Side-chain changes in a minibinder for a Streptomyces Nudix protein

How can one small protein complement a surface that mixes clustered carboxylates, aromatic rings and exposed backbone? That is the problem posed by this site on a Nudix hydrolase domain-containing protein from Streptomyces. Every structure and every shift in binding described here comes from computation, not experiment.

Target sequence: MANTWLPPVEYVATLPRATAYACLYFTDTGGRPFQLRATYHSGTWQWPGGNMDPGETPWETAVRECREETGIVFTGEPRLLGTHFTTDRGDAWPANHIGFVFDGGELTDEQIAAVVLDPEEHDAYDLRTLEEWEREMDPAEFACLAAIDRARRTGTPVYLEAGPGER

Starting binder, 75 residues: MSSSSSRKFFLGNGRGFDASKASDEDKLRFARSSARKFKKRLLRLKAKDGLLTDEDIEEMVERFARSLERLLFRS

Structure prediction before any mutation:
Amino acid sequence: MANTWLPPVEYVATLPRATAYACLYFTDTGGRPFQLRATYHSGTWQWPGGNMDPGETPWETAVRECREETGIVFTGEPRLLGTHFTTDRGDAWPANHIGFVFDGGELTDEQIAAVVLDPEEHDAYDLRTLEEWEREMDPAEFACLAAIDRARRTGTPVYLEAGPGER
Amino acid sequence: MSSSSSRKFFLGNGRGFDASKASDEDKLRFARSSARKFKKRLLRLKAKDGLLTDEDIEEMVERFARSLERLLFRS
């Protein structure tokens, strides 16, 4: 097959598409992970975050979503804890999906008390030990939480993929 | 027994929504949450460049919600 130059727009269209999301991982001063509960699925816990807007970096997304979802204004520097990769899901999500998990650090008691949720999107927040979270979370979701917490403790970012049955 | 897709939807905040394991009520809640997030995104884009009208946004959000509901409830 002949080697044919393509304009950038046409060439990029031949490559796999990916969307991205970004979030901030917080704990309290005792190391208990902070999570929000989504209204659309009882027992689904998640970190503050969301999908990237056009023109945003993953860091800008994480900070914006954190403020919108919790009222927390994060002013620290970007520090990556891990990335998460999910392959194309067909009609459910017709693109790869890449997550960026940044270190939010520790929340003070004052910051925790000041959290304000949008009850149409999140109906609860909590801080629990990893053992306490493990008892309530799906094992694959807990493994992700534990890996991110370990990355923060070791200082070595982690690369994660969707669960084994989804590759 | 489940008759819905086993695929995850990432229209939320990155944890994914598994429609194959979700109740009809949860599917409706997810669709509403996703539509609200999409509307917020469109409002941010409008604020940035002013090209979208409020009427454009309402039409786009309604179409998005209908399309997502069809996918979530596909047998």

Each mutant is made from the best design so far and compared with it. The changed residues always belong to the binder.

What does K8F/F9L/R29F/R44V do? On the first strand, Lys8 grazes the target and Phe9 touches its Ala92. On the first helix, Arg29 meets target Tyr40, and Arg44 forms salt bridges with target Asp53 and Glu68.

Result: The mutant is computed to be strongly unfavorable and cannot be placed reliably on the target. Losing the salt bridges is a plausible cause, but no change is isolated.

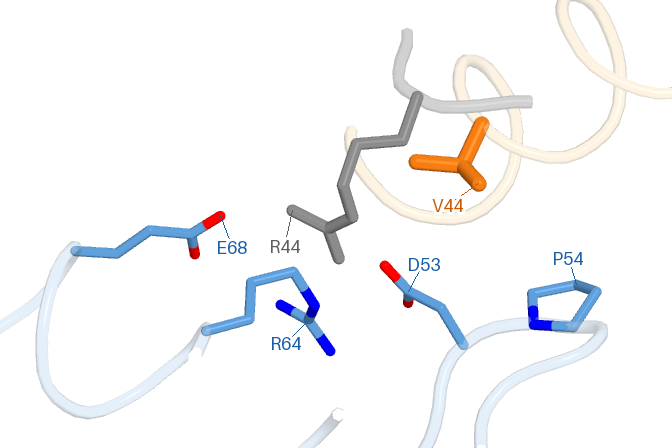
R44V, with the old side chain gray, the new one orange, and target Asp53, Pro54, Arg64 and Glu68 blue. These views use one predicted model apiece and draw its polar contacts as dashes; only those that persist from model to model count as bonds in the text.

How does N13Q/D26N fare? Loop residue Asn13 hydrogen-bonds to target Gln46, and helical Asp26 rests against target Tyr40.

Result: The pair is computed to be neutral and is not kept. Gln13 touches Gln46 without the hydrogen bond, while Asn26 gains one to the Tyr40 backbone, perhaps an even trade.

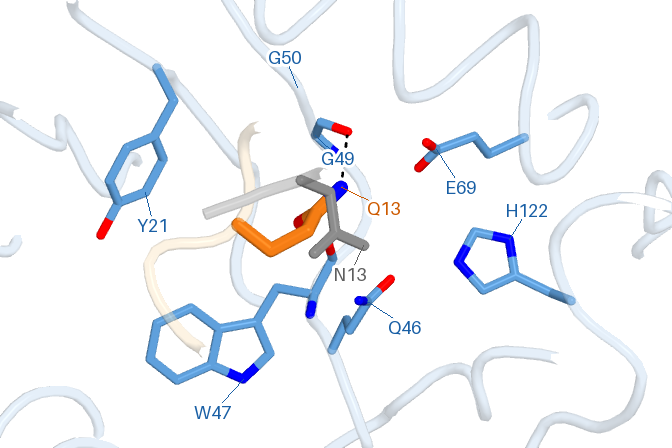
N13Q near target Gln46, Trp47 and Glu69.

What about L11D, where the first strand's Leu11 leans on target Trp93?

Result: This change is computed to be favorable and is carried forward. Asp11 hydrogen-bonds to target Tyr40 and Gln46, suggesting that their polar groups reward a carboxylate. Binder Asn13 also gains a bond to the backbone of target Trp47, though binder Phe10 loses its backbone bond to target Asn51.

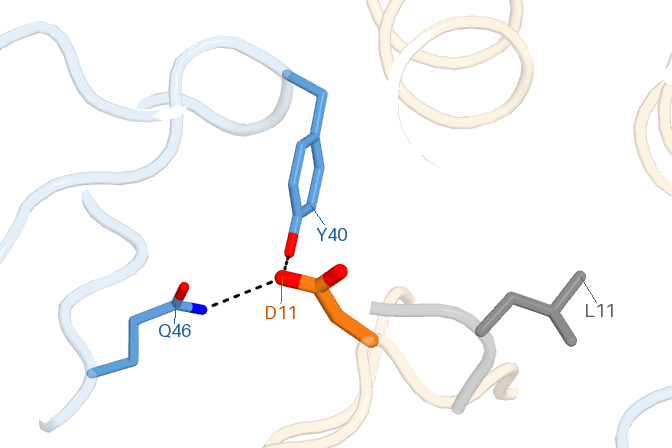
L11D with target Tyr40 and Gln46, the old binder overlaid on the new pose.

What happens with G12T/G14R? Gly12 in the loop and Gly14 on the second strand both skim target Tyr21, and Gly12 also lies near target Gly50 and Asn51.

Result: The computed effect is strongly unfavorable. Thr12 makes a backbone hydrogen bond with Asn51 and Arg14 meets target Gln46, contacts that do not explain the loss. The turn may need glycine's small size or flexibility at one or both positions.

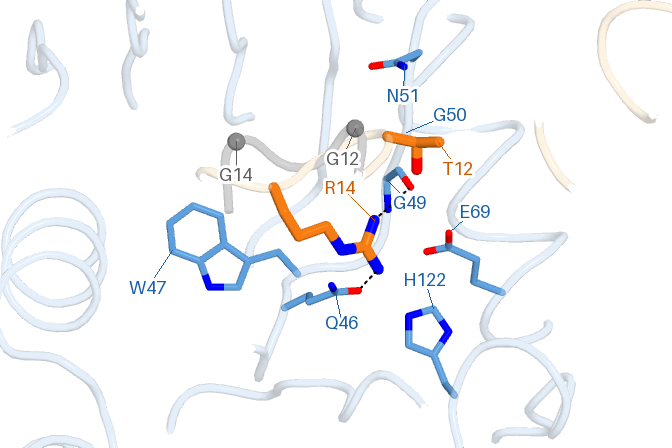
G12T/G14R beside target Gln46, Gly50 and Asn51.

How does the helix respond to R29W/R41Y? Arg29 touches target Tyr40 and bonds to the backbone of target Thr39, while Arg41 pairs with target Asp53.

Result: Predicted binding is about unchanged, and the mutant is set aside. Trp29 lies against Thr39 and Tyr40, and Tyr41 against target Asp53 and Pro54. Ring packing may offset the lost polar contacts.

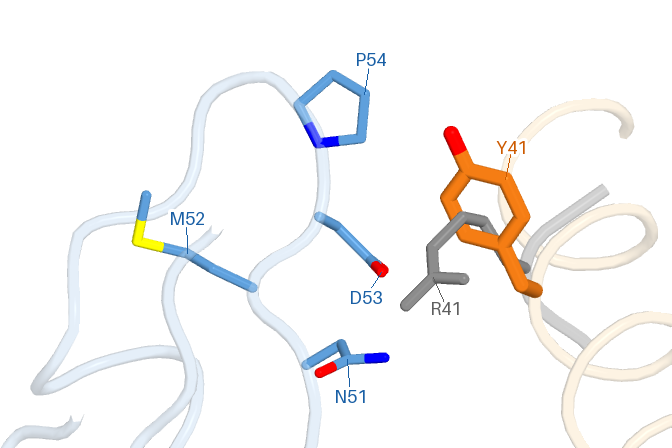
R41Y beside target Asp53 and Pro54.

And R41H alone, which replaces the same partner of target Asp53?

Result: Histidine is computed to be unfavorable. It hydrogen-bonds to Asp53, but this shorter, mostly uncharged side chain probably matches neither arginine's salt bridge nor tyrosine's packing.

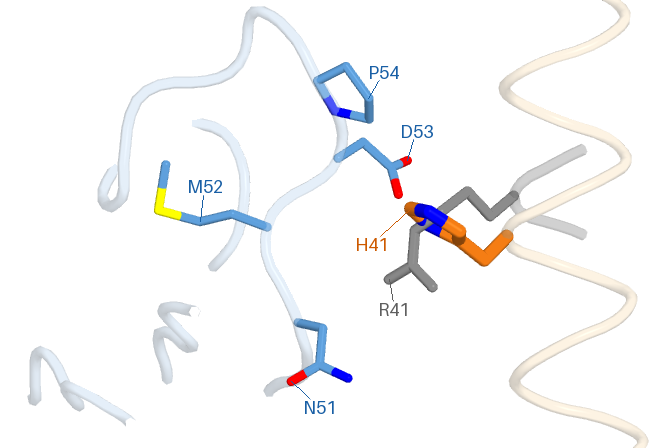
R41H with target Asn51, Met52, Asp53 and Pro54.

What follows from K8E/F9Y/F30I/R41V? Lys8 now reaches target Arg89, Gly165 and Glu166. Phe9, Phe30 and Arg41 meet target Ala92, Tyr40 and Asp53, respectively.

Result: Together the changes are computed to be strongly unfavorable, with no dependable bound structure. Smaller helix side chains or an acid near Glu166 could contribute, but their effects cannot be separated.

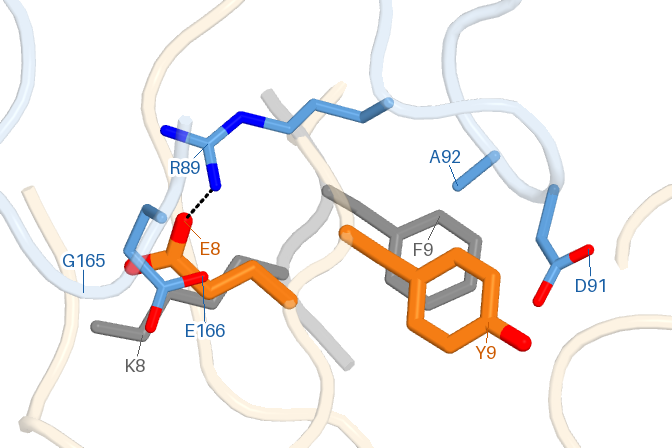
K8E/F9Y near target Arg89, Ala92 and Glu166.

Where does D11M/R44Y lead? Asp11 bonds to target Tyr40 and Gln46, and Arg44 to target Asp53 and Glu68.

Result: The combination is computed to be unfavorable. Met11 turns to target Trp93, as leucine did, and Tyr44 finds no lasting partner. Either loss of polar contacts could be responsible.

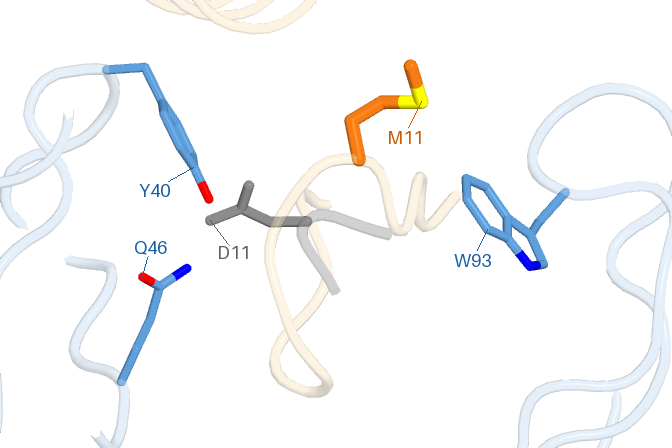
D11M among target Tyr40, Gln46 and Trp93.

What does S5D/R36Y bring? Loop residue Ser5 has no steady contact, while helical Arg36 forms salt bridges with target Asp118 and Glu121.

Result: The mutant is computed to be favorable and becomes the best design so far. Tyr36 hydrogen-bonds to Asp118 and lies along target Glu120 and Glu121, while Asp5 brushes the region around target Arg89. A polar ring may suit the acidic loop, though either change could supply the gain.

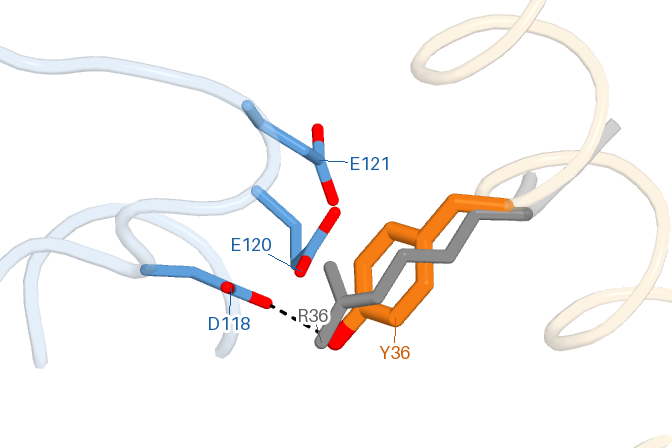
R36Y against target Asp118, Glu120 and Glu121.

How does F10L/D26E compare? On the first strand, Phe10 sits among target Thr86, Arg89, Trp93 and His97. Asp26 now hydrogen-bonds to target Ser42.

Result: Computed to be favorable, this pair is kept. Leu10 retains Thr86, Trp93 and His97, Glu26 makes only glancing contact, and binder Asn13 swaps its bond to target Gln46 for one to the backbone of target Gly49. Leucine may let the strand settle differently, but its share is unknown.

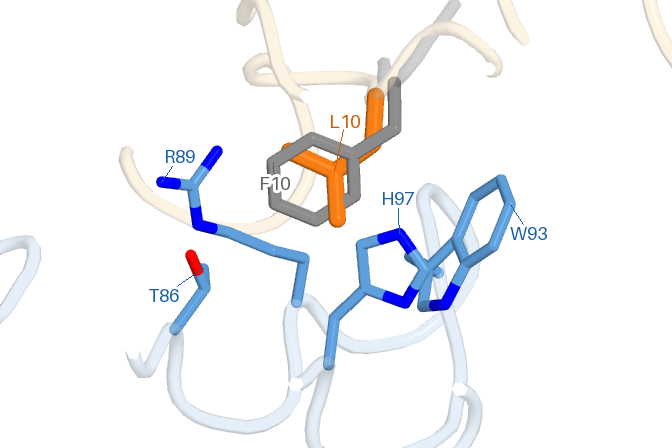
F10L among target Thr86, Arg89, Trp93 and His97.

What of F9L/R41H? Phe9 touches target Ala92, while Arg41 engages target Asp53 and the backbone of target Met52.

Result: This mutant is computed to be strongly unfavorable. Leu9 still touches Ala92, and His41 keeps only a hydrogen bond to Asp53. R41H alone cost less in an earlier design, so F9L may add to the penalty.

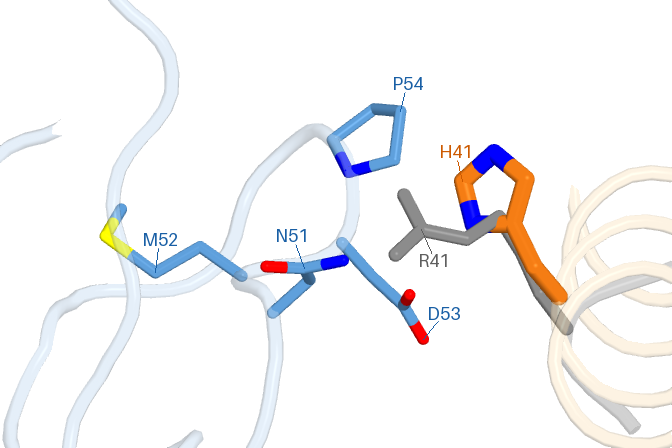
R41H near target Met52 and Asp53.

What comes of S6D/R15S/Y36H/R41Y? Loop residue Ser6 grazes target Arg89 and Ala92, and the second strand's Arg15 contacts target Thr44, Trp45 and Glu141. Tyr36 bonds to target Asp118, and Arg41 to target Met52 and Asp53.

Result: The set is computed to be favorable and is carried forward. Asp6 stays peripheral, Ser15 hydrogen-bonds to target Gln46, His36 preserves tyrosine's contacts, and Tyr41 covers target Asp53 and Pro54. Binder Glu26 gains a bond to target His41, and binder Arg44 a salt bridge to target Glu65, so the benefit may be spread across the interface.

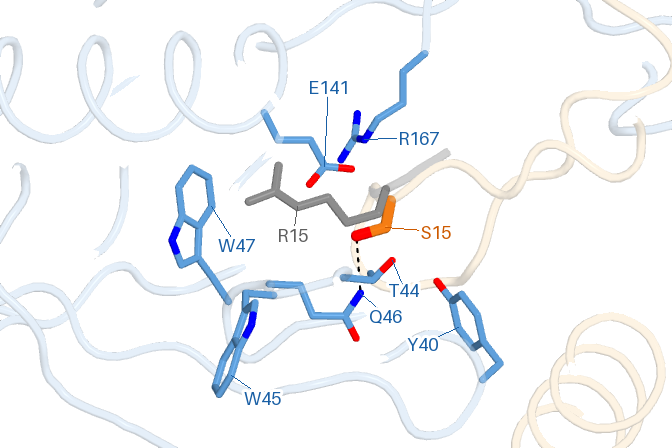
R15S near target Thr44, Trp45, Gln46 and Glu141.

What does L45E do, given that helical Leu45 rests on target Pro54?

Result: It is computed to be neutral, and leucine stays. Glu45 sits near the like charge of target Asp53, and binder Arg44 loses its bridge to target Glu65. These contacts do not explain why the change is tolerated.

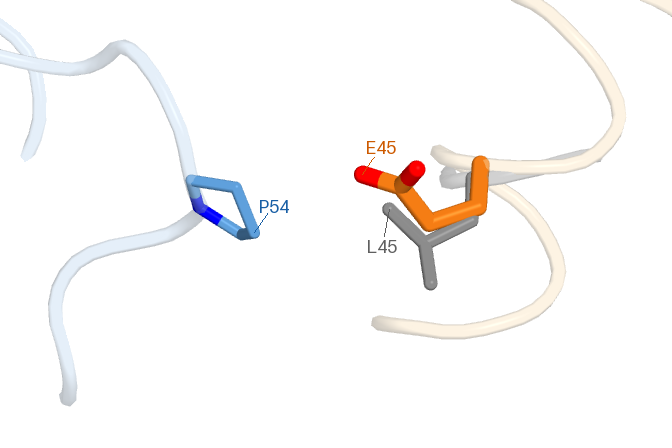
L45E beside target Pro54.

How about K8V/G12S? Lys8 hydrogen-bonds with target Arg89 and Gly165, while Gly12 pairs backbone to backbone with target Gly50 and Asn51.

Result: The computed effect is neutral, and neither change is adopted. Val8 still touches Arg89 and Gly165, and Ser12 retains the Asn51 bond. This suggests that lysine's charge is dispensable and that the turn has room for serine.

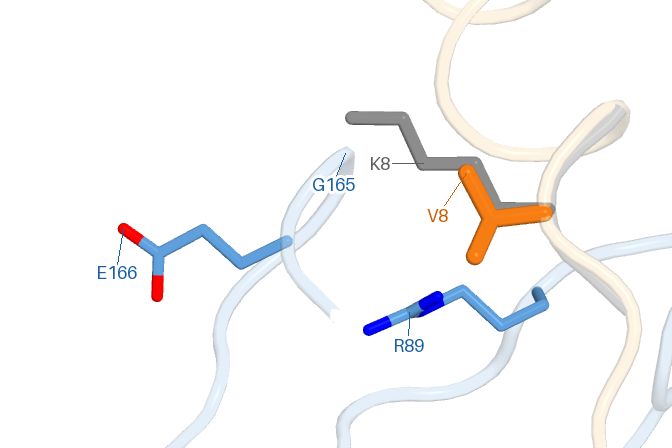
K8V with target Arg89, Gly165 and Glu166.

What happens with N13W/L45F? Asn13 hydrogen-bonds to target Glu69 and the backbone of target Trp47 and Gly49, and Leu45 touches target Pro54.

Result: The pair is computed to be unfavorable. Trp13 reaches target Tyr21, Cys23, Trp47, Val101 and Cys144, while Phe45 has no stable contact. Binder Gly12 and Ser15 lose their bonds to target Asn51 and Gln46, so the added packing may not repay the disrupted polar network.

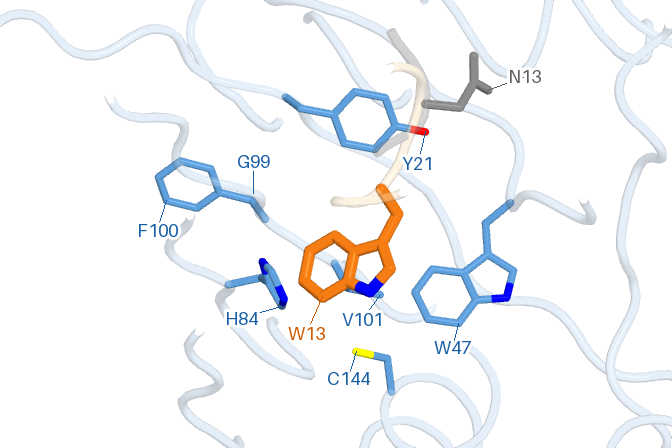
N13W with target Tyr21, Trp47, Val101 and Cys144, the old binder overlaid on the new pose.

The best design overall is S5D/S6D/F10L/L11D/R15S/D26E/R36H/R41Y, computed to be far more favorable than the start.

Its sequence: MSSSDDRKFLDGNGSGFDASKASDEEKLRFARSSAHKFKKYLLRLKAKDGLLTDEDIEEMVERFARSLERLLFRS

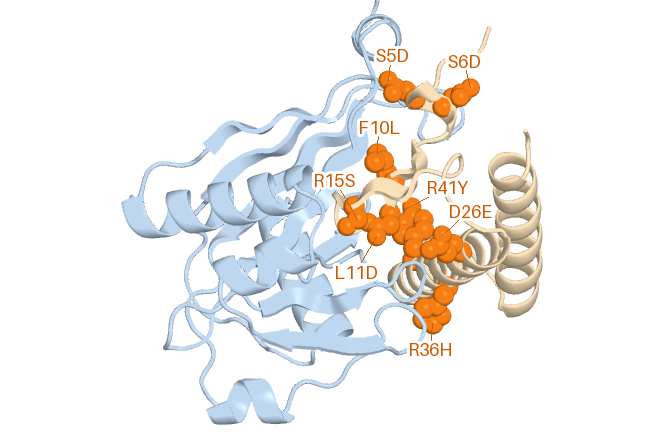
The final complex, with the target pale blue, the binder pale orange and side chains that differ from the start as orange spheres.

What, then, does this target want? Along the binder's strands, the predictions favor a hydrophobic residue such as Leu10 against target Trp93 and His97, and a carboxylate at position 11 for target Tyr40 and Gln46, the only gain traced to a single change. They also favor keeping binder Phe9 and a compact Gly12, Asn13, Gly14 turn that bonds to the target backbone.

Along the binder's helix, they favor polar rings at position 36, facing target Asp118, and tyrosine or arginine at 41, facing target Asp53. Binder Lys40 and Arg44 supply positive charge to the acidic patch, while Phe17, Arg29 and Phe30 of the binder surround target Tyr40. The predictions argue against histidine at 41 and, less certainly because these changes came in groups, against bulky side chains in the turn or removing the charge at 44.